Variants of a nanobody designed against a Clostridium peptidase A2 domain-containing protein

The target was a peptidase A2 domain-containing protein from Clostridium, modelled with this sequence: MINLRYQHKLLFCSLNLTIDNQLLHLENVLLDTGSATTLINSDYIHFDGNEELVNVHGVGGYESVLMKPFRSISINDSTVHDVLLCVGEMDYGIHIDLLIGLDLLKTLNADISIKNMCLEFSNY

The starting binder was this nanobody, numbered sequentially like the target: EVQLVESGGGLVQPGGSLTLSCAASGFTFSRALMAWYRQAPGKKRELVAGIYIQGTPVYMDSVKGRFTISRDNAKNSVYLQMNSLRAEDTAVYYCAAWEHSDSQEQYWGQGTLVTVSS

Backbone model:
């Protein structure tokens, strides 16, 4: 169970992200059901040269970003295999560490409760 | 027609410096993610550095601290300043772009050769 916070008229949470065998404690994670893709702030990414230019599609149109493949990532206790993360500069006027989009929400079978202000993943 | 034209490659000694330039035309440069990739003989092409629309640079770990990417939207140009060059930096360097568009095509230059050798 992940507690949601209503900040800047958006839903934020804190979570632990493991990528490339590095544990990251992320405080400003935006839950965004309006984004097709999950984006991580470029500050957290080590670039090894395998990253590709891609366009991603959201409600506001296309955005050009770098994309990095991972054999696996872990969000708290949940592991996702063969995942592609888009890497953004995340300069939106508020600080965002990770934007969780529909791709990851669907993969993790997320339950979002506005009533209880919580997020749960059921794909362990 | 989109064109990306690299220049500035050449032969340089270890520890030396070069500046690569890429002149762009045929798309809205200020709305494009720009990048430098390189390919050495017998190796796969790899990202060297990228620069986002708002100017945020990213670097492959092996070049971080030695290379600097920059863009000049008024000149439709992207640059790669390469300092403290090493033999392993020897490669053909390619300018790449992805404009915000429905086509989902990347644009590539023809490449410029950088040789680091005594």
């Amino acid at each position: 169970m992940i507690n949601l916070r209503y900040q800047h008229k958006l839903l934020f949470c804190s979570l632990n992200l493991t990528i490339d065998n590095q544990l990251l404690h992320l405080e400003n994670v935006l839950l965004d059901t309006g984004s097709a893709t999950t984006l991580i702030n470029s500050d957290y990414i080590h670039f090894d040269g395998n990253e590709e230019l891609v366009n991603v599609h959201g409600v506001g149109g296309y955005e050009s970003v770098l994309m990095k493949p991972f054999r696996s990532i872990s969000i708290n206790d949940s592991t996702v295999h063969d995942v592609l993360l888009c890497v953004g500069e995340m300069d939106y006027g508020i600080h965002i560490d990770l934007l969780i989009g529909l791709d990851l929400l669907k993969t993790l079978n997320a339950d979002i409760s506005i009533k209880n202000m919580c997020l749960e993943f059921s794909n362990y | 027609e989109v064109q990306l034209v690299e220049s500035g490659g050449g032969l340089v000694q270890p520890g030396g410096s070069l500046t690569l330039s890429c002149a762009a035309s045929g798309f809205t440069f200020s709305r494009a993610l720009m990048a430098w990739y390189r390919q050495a003989p017998g190796k796969k092409r790899e990202l060297v550095a990228g620069i986002y629309i708002q100017g945020t640079p990213v670097y492959m770990d092996s070049v971080k601290g030695r290379f600097t990417i920059s863009r000049d939207n008024a000149k439709n140009s992207v640059y790669l300043q390469m300092n403290s060059l090493r033999a392993e930096d020897t490669a053909v360097y390619y300018c790449a772009a992805w404009e915000h568009s429905d086509s989902q095509e990347q644009y590539w230059g023809q490449g410029t050769l950088v040789t680091v050798s005594s």

All structures and binding outcomes described here were computed, and none was measured.

The first candidate combined Y52E and E99Q. In the starting design, which served as the reference, binder Y52 in CDR2 lay against target V65, L66, V87, G88 and E89 and hydrogen-bonded to the V87 backbone. Binder E99 in CDR3 only grazed target N55 and S64. Predicted binding was far weaker, and the variant could not be placed reliably on the target. Trading an aromatic ring for a negative charge beside target E89 was a plausible cause, although the two swaps were not separated.

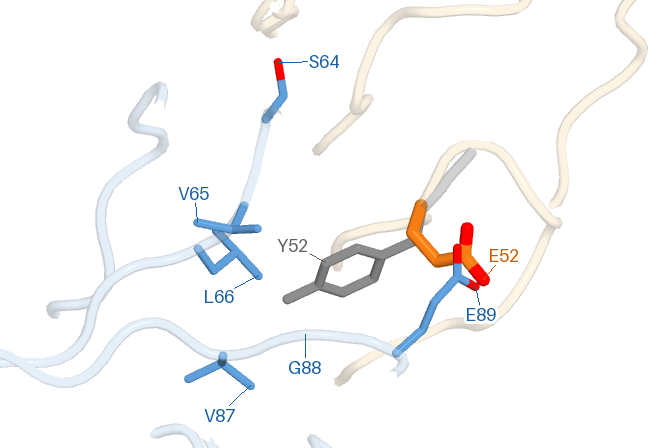
Y52E is overlaid on the reference pose near target V65, L66, V87 and E89, with the old side chain gray, the new one orange and target residues blue. Only one of the repeated predictions is pictured each time, with dashes for its possible hydrogen bonds; the text follows the consensus of the predictions, so the two can differ.

Y52S changed the same tyrosine alone, replacing the ring that lay across target V87 to E89 with a small polar group. This candidate scored far below the reference. No dependable binding geometry emerged, which suggested that a hydroxyl could not substitute for the reach and packing surface of tyrosine.

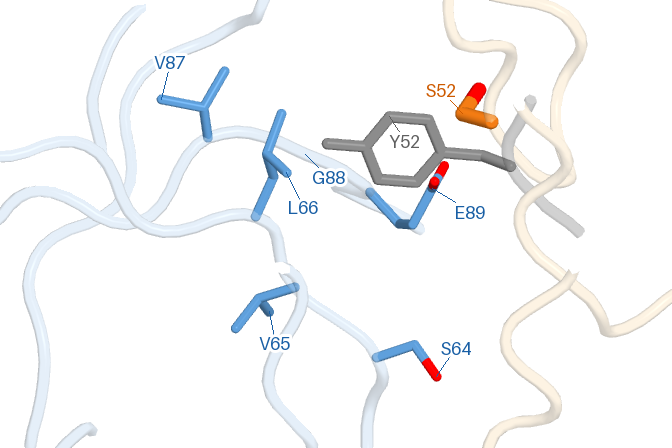
Y52S is shown with target S64 to L66 and V87 to E89.

Y52I put a branched hydrocarbon at that site and was paired with H100S in CDR3, where the histidine had made marginal contact with target Y62, E63 and S64. The pair was predicted to bind far worse, again without a trustworthy model of the complex. Hydrophobic character alone appeared insufficient at binder position 52, though H100S may have contributed.

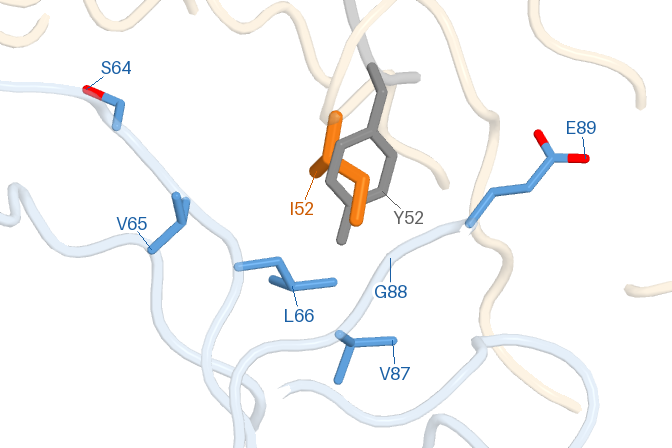
Y52I is shown beside target V65, L66, V87, G88 and E89.

A97W enlarged a CDR3 alanine that had been just within reach of target L53. Predicted binding was essentially unchanged, and the starting design remained the reference. The tryptophan engaged L53 no more closely, so its bulk apparently added little useful surface. Elsewhere, binder D61 stopped packing against target H46, and hydrogen bonds from binder W98 to target N55 and binder Q106 to target L53 were lost without an evident net cost.

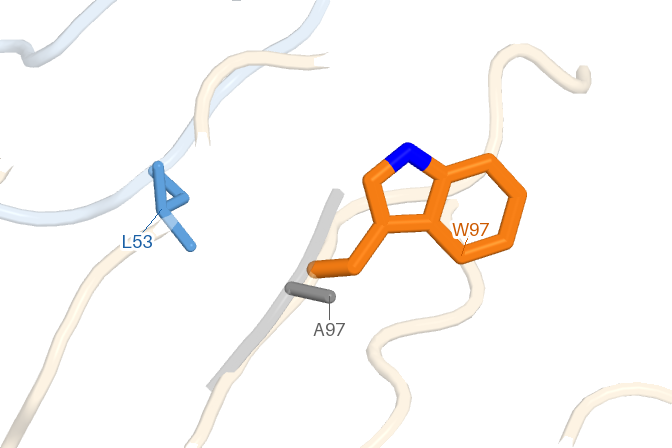
A97W is shown next to target L53.

V58Y altered a CDR2 valine that had rested against target F47. The predicted effect was strongly negative. With no reliable complex to inspect, the cause remained uncertain, but the space beside the target's phenyl ring may have suited a compact hydrophobic group and been too tight for tyrosine.

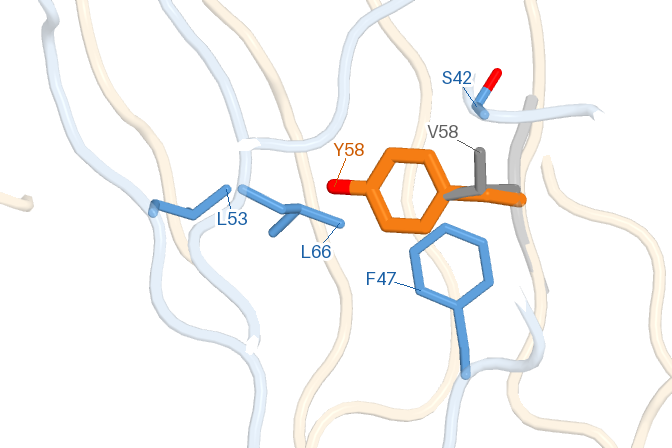
V58Y is shown with target S42, F47, L53 and L66.

T56S and Q106Y were made together. Binder T56 in CDR2 had packed against target E89 and hydrogen-bonded to it through both backbone and side chain, while binder Q106 in CDR3 had bonded to the backbone of target L53. Predicted binding was reduced, and neither swap was kept. Both new residues preserved those interactions, and Y106 added packing against L53. However, binder A35 lost contact with target L53, and binder Y52 with target L66. A small shift in fit was possible, but the contacts did not identify which swap was responsible.

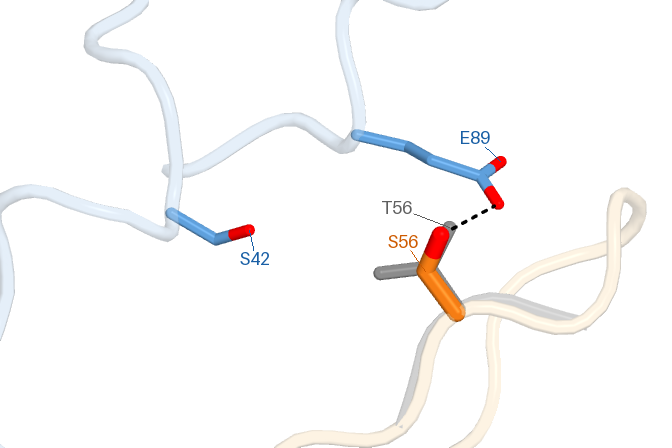
T56S is shown with target S42 and E89.

The next candidate carried Q54G and H100A. Binder Q54 in CDR2 had leaned on target E89 and formed a backbone hydrogen bond to it, whereas binder H100 had only brushed target Y62 to S64. This candidate scored above the reference and replaced it. G54 retained the backbone bond, and A100 settled against target Y62 and E63 while gaining a backbone hydrogen bond to S64. Packing between binder A35 and target L53, and between binder M60 and target D48, was lost. The smaller alanine may have let CDR3 approach the target strand more closely, but neither swap was tested alone.

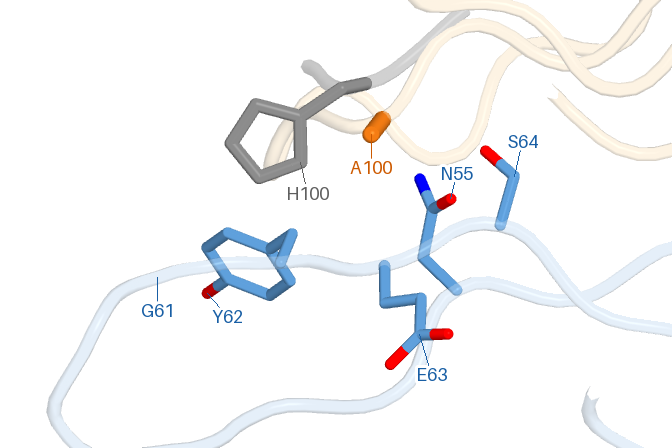
H100A is shown with target N55 and G61 to S64.

On this background, T56K replaced the threonine that had packed against and hydrogen-bonded to target E89. Predicted binding was stronger, and the swap was carried forward. The lysine gave up the hydrogen bonds to E89 but still lay against it, while forming hydrogen bonds with target N41 and S42 and a salt bridge with D43. Its length and positive charge probably suited this acidic patch, reaching partners too distant for threonine.

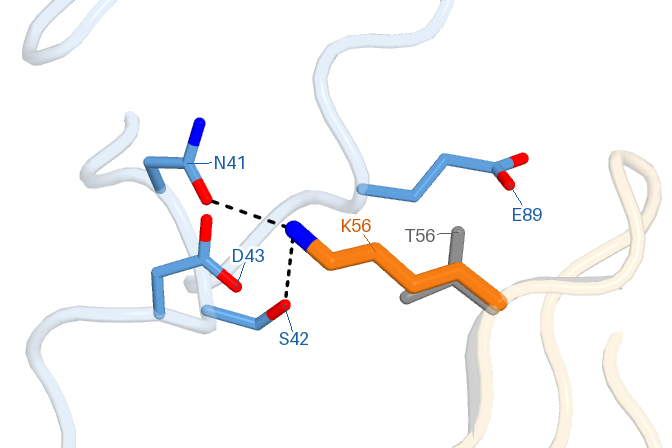
T56K is shown with target N41, S42, D43 and E89.

W98S removed a CDR3 tryptophan that had covered target L53, V54, N55 and S64, with a side-chain hydrogen bond to N55 and a backbone one to S64. The candidate was predicted to bind far better and became the reference. Serine kept both hydrogen bonds and the contact with L53. Binder Q104 now packed against target N55 and bonded to its backbone, while binder Y52 lost contact with target V65. The bulky indole may have hindered the seating of CDR3 despite touching more of the target.

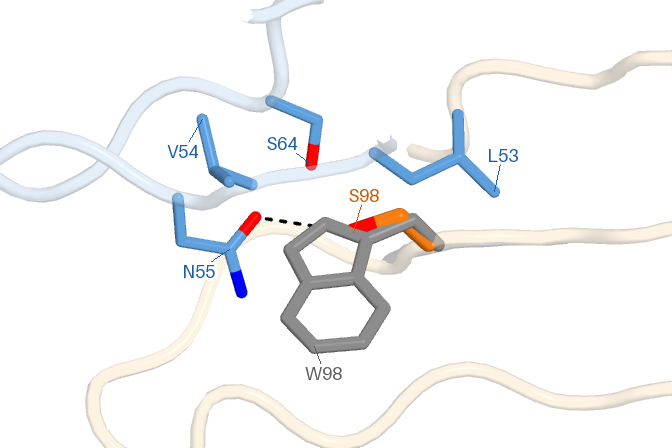
W98S is shown with target L53, V54, N55 and S64.

S101G removed the side chain of a CDR3 serine whose backbone had hydrogen-bonded to target N55. The predicted effect was neutral, and the swap was not adopted. Glycine made the same bond, suggesting that the serine hydroxyl contributed little.

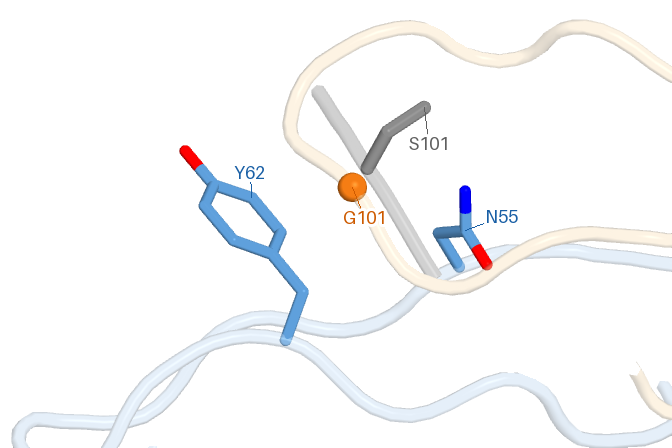
S101G is shown with target N55 and Y62.

S101V placed a branched, nonpolar group at the same backbone contact with target N55. It scored about level with the reference, which kept its serine. The hydrogen bond again persisted, consistent with a position that acted mainly through its main chain.

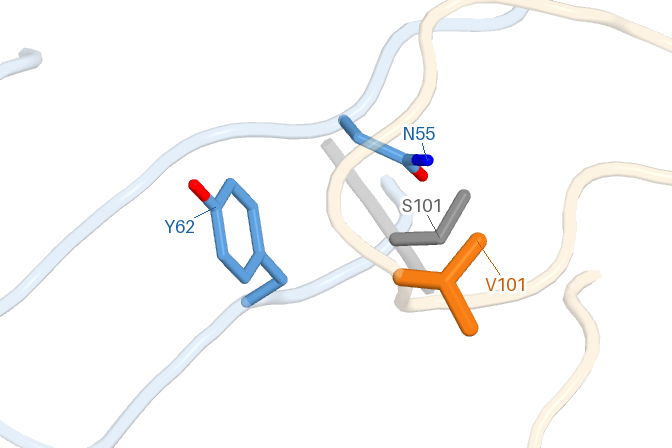
S101V is shown beside target N55 and Y62.

L33I in CDR1 was combined with I53T in CDR2. Binder L33 had sat against target L53, S64 and V65, and binder I53 had made only glancing contact with target E89. Predicted binding was about the same, so the reference stood. I33 additionally reached target L66 and binder Y52 regained target V65, while T53 stayed peripheral. The two isomers at position 33 probably filled the site comparably, as the added contacts brought no clear benefit.

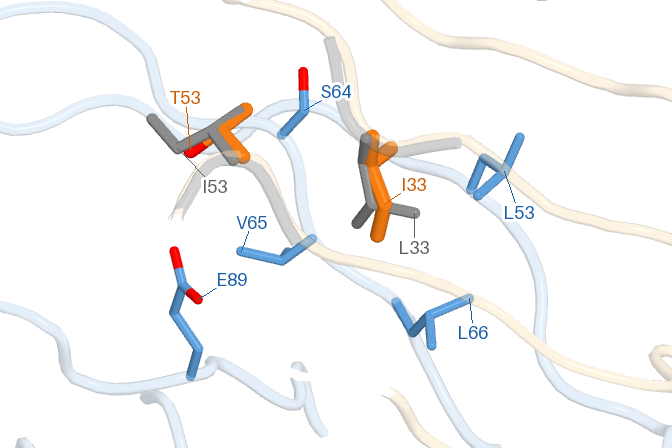
L33I and I53T are shown with target L53, S64, V65, L66 and E89.

Another candidate joined Y52R with Q104N. In the reference, binder Y52 lay over target V87, G88 and E89 and bonded to the V87 backbone, while binder Q104 packed against target N55 and bonded to its backbone. Predicted binding was greatly reduced. Arginine formed a salt bridge with target E63 but made none of the tyrosine's contacts. Hydrogen bonds from binder G54 to target E89 and from binder K56 to target N41 and S42 also disappeared, whereas N104 kept its bond to N55. Together with Y52S, this suggested that the tyrosine anchored CDR2 in a way that a new charge pair could not replace.

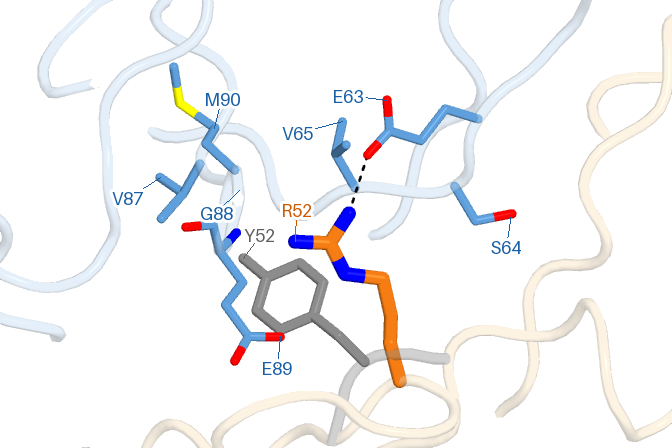
Y52R is shown with target E63 to V65 and V87 to M90.

S98F put an aromatic ring where the binder's serine had touched target L53 and hydrogen-bonded to N55 and S64. The candidate was predicted to bind about as well as the reference, and serine was retained. Phenylalanine packed along target L53 to N55 and kept the backbone bond to S64, but the side-chain bond to N55 and the contacts of binder Q104 were lost. Added packing, including binder L33 against target L66 and binder Y52 against target V65, may have compensated. Position 98 therefore did not need to be small, and the difficulty with tryptophan more likely lay in its larger, fused ring.

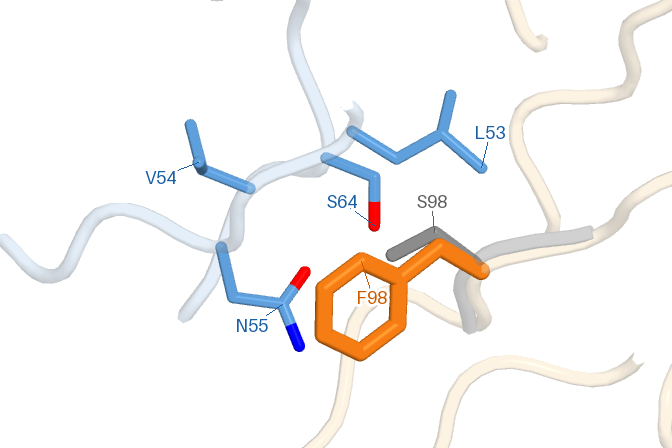
S98F is shown with target L53, V54, N55 and S64.

A100V was tested with Q104N. Binder A100 had contacted target Y62 and E63 and bonded through its backbone to S64, and binder Q104 had engaged target N55. Predicted binding showed no clear change, and neither swap was carried forward. Both hydrogen bonds survived, although V100 no longer packed against E63, nor N104 against N55. Those packing contacts seemed dispensable, and the tolerance of Q104N here pointed to Y52R as the main cause of the earlier drop.

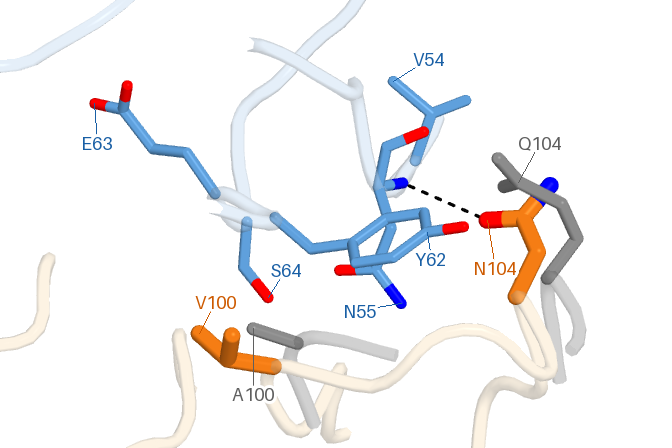
A100V and Q104N are shown with target V54, N55 and Y62 to S64.

The best design overall carried Q54G, T56K, W98S and H100A. It was predicted to bind far better than the start, with a confidently modelled interface, and had this sequence: EVQLVESGGGLVQPGGSLTLSCAASGFTFSRALMAWYRQAPGKKRELVAGIYIGGKPVYMDSVKGRFTISRDNAKNSVYLQMNSLRAEDTAVYYCAASEASDSQEQYWGQGTLVTVSS

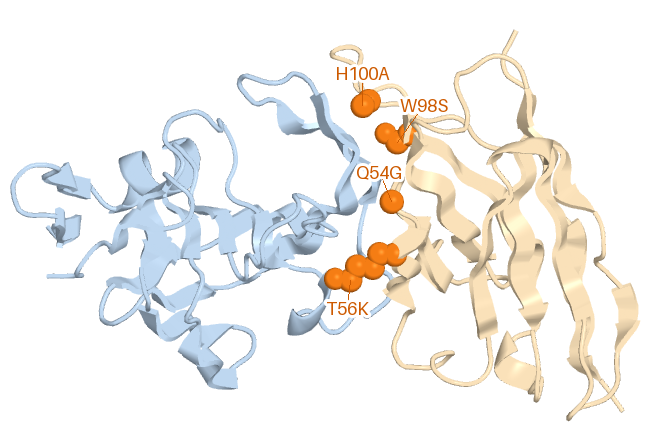
The whole final complex is shown with the target pale blue, the binder pale orange and the side chains that differ from the start as orange spheres.

Taken together, the predictions favored a CDR2 with tyrosine at position 52 against target V87 to E89, a compact hydrophobic residue at 58 beside target F47, and a long, positively charged lysine at 56 reaching target N41 to D43. Binder position 33 accepted leucine or isoleucine against target L53 and V65. Framework residues Y37, E46, L47, M60 and D61 of the binder contacted the target between H46 and L53, but were never varied.

In CDR3, the predictions favored residues compatible with backbone hydrogen bonds to target N55 and S64. Serine or phenylalanine served at position 98, and alanine or valine at 100, alongside glycine at CDR2 position 54. Serine, glycine and valine performed alike at 101. The predictions argued against replacing binder Y52, placing tyrosine at 58 or tryptophan at 98, and combining T56S with Q106Y.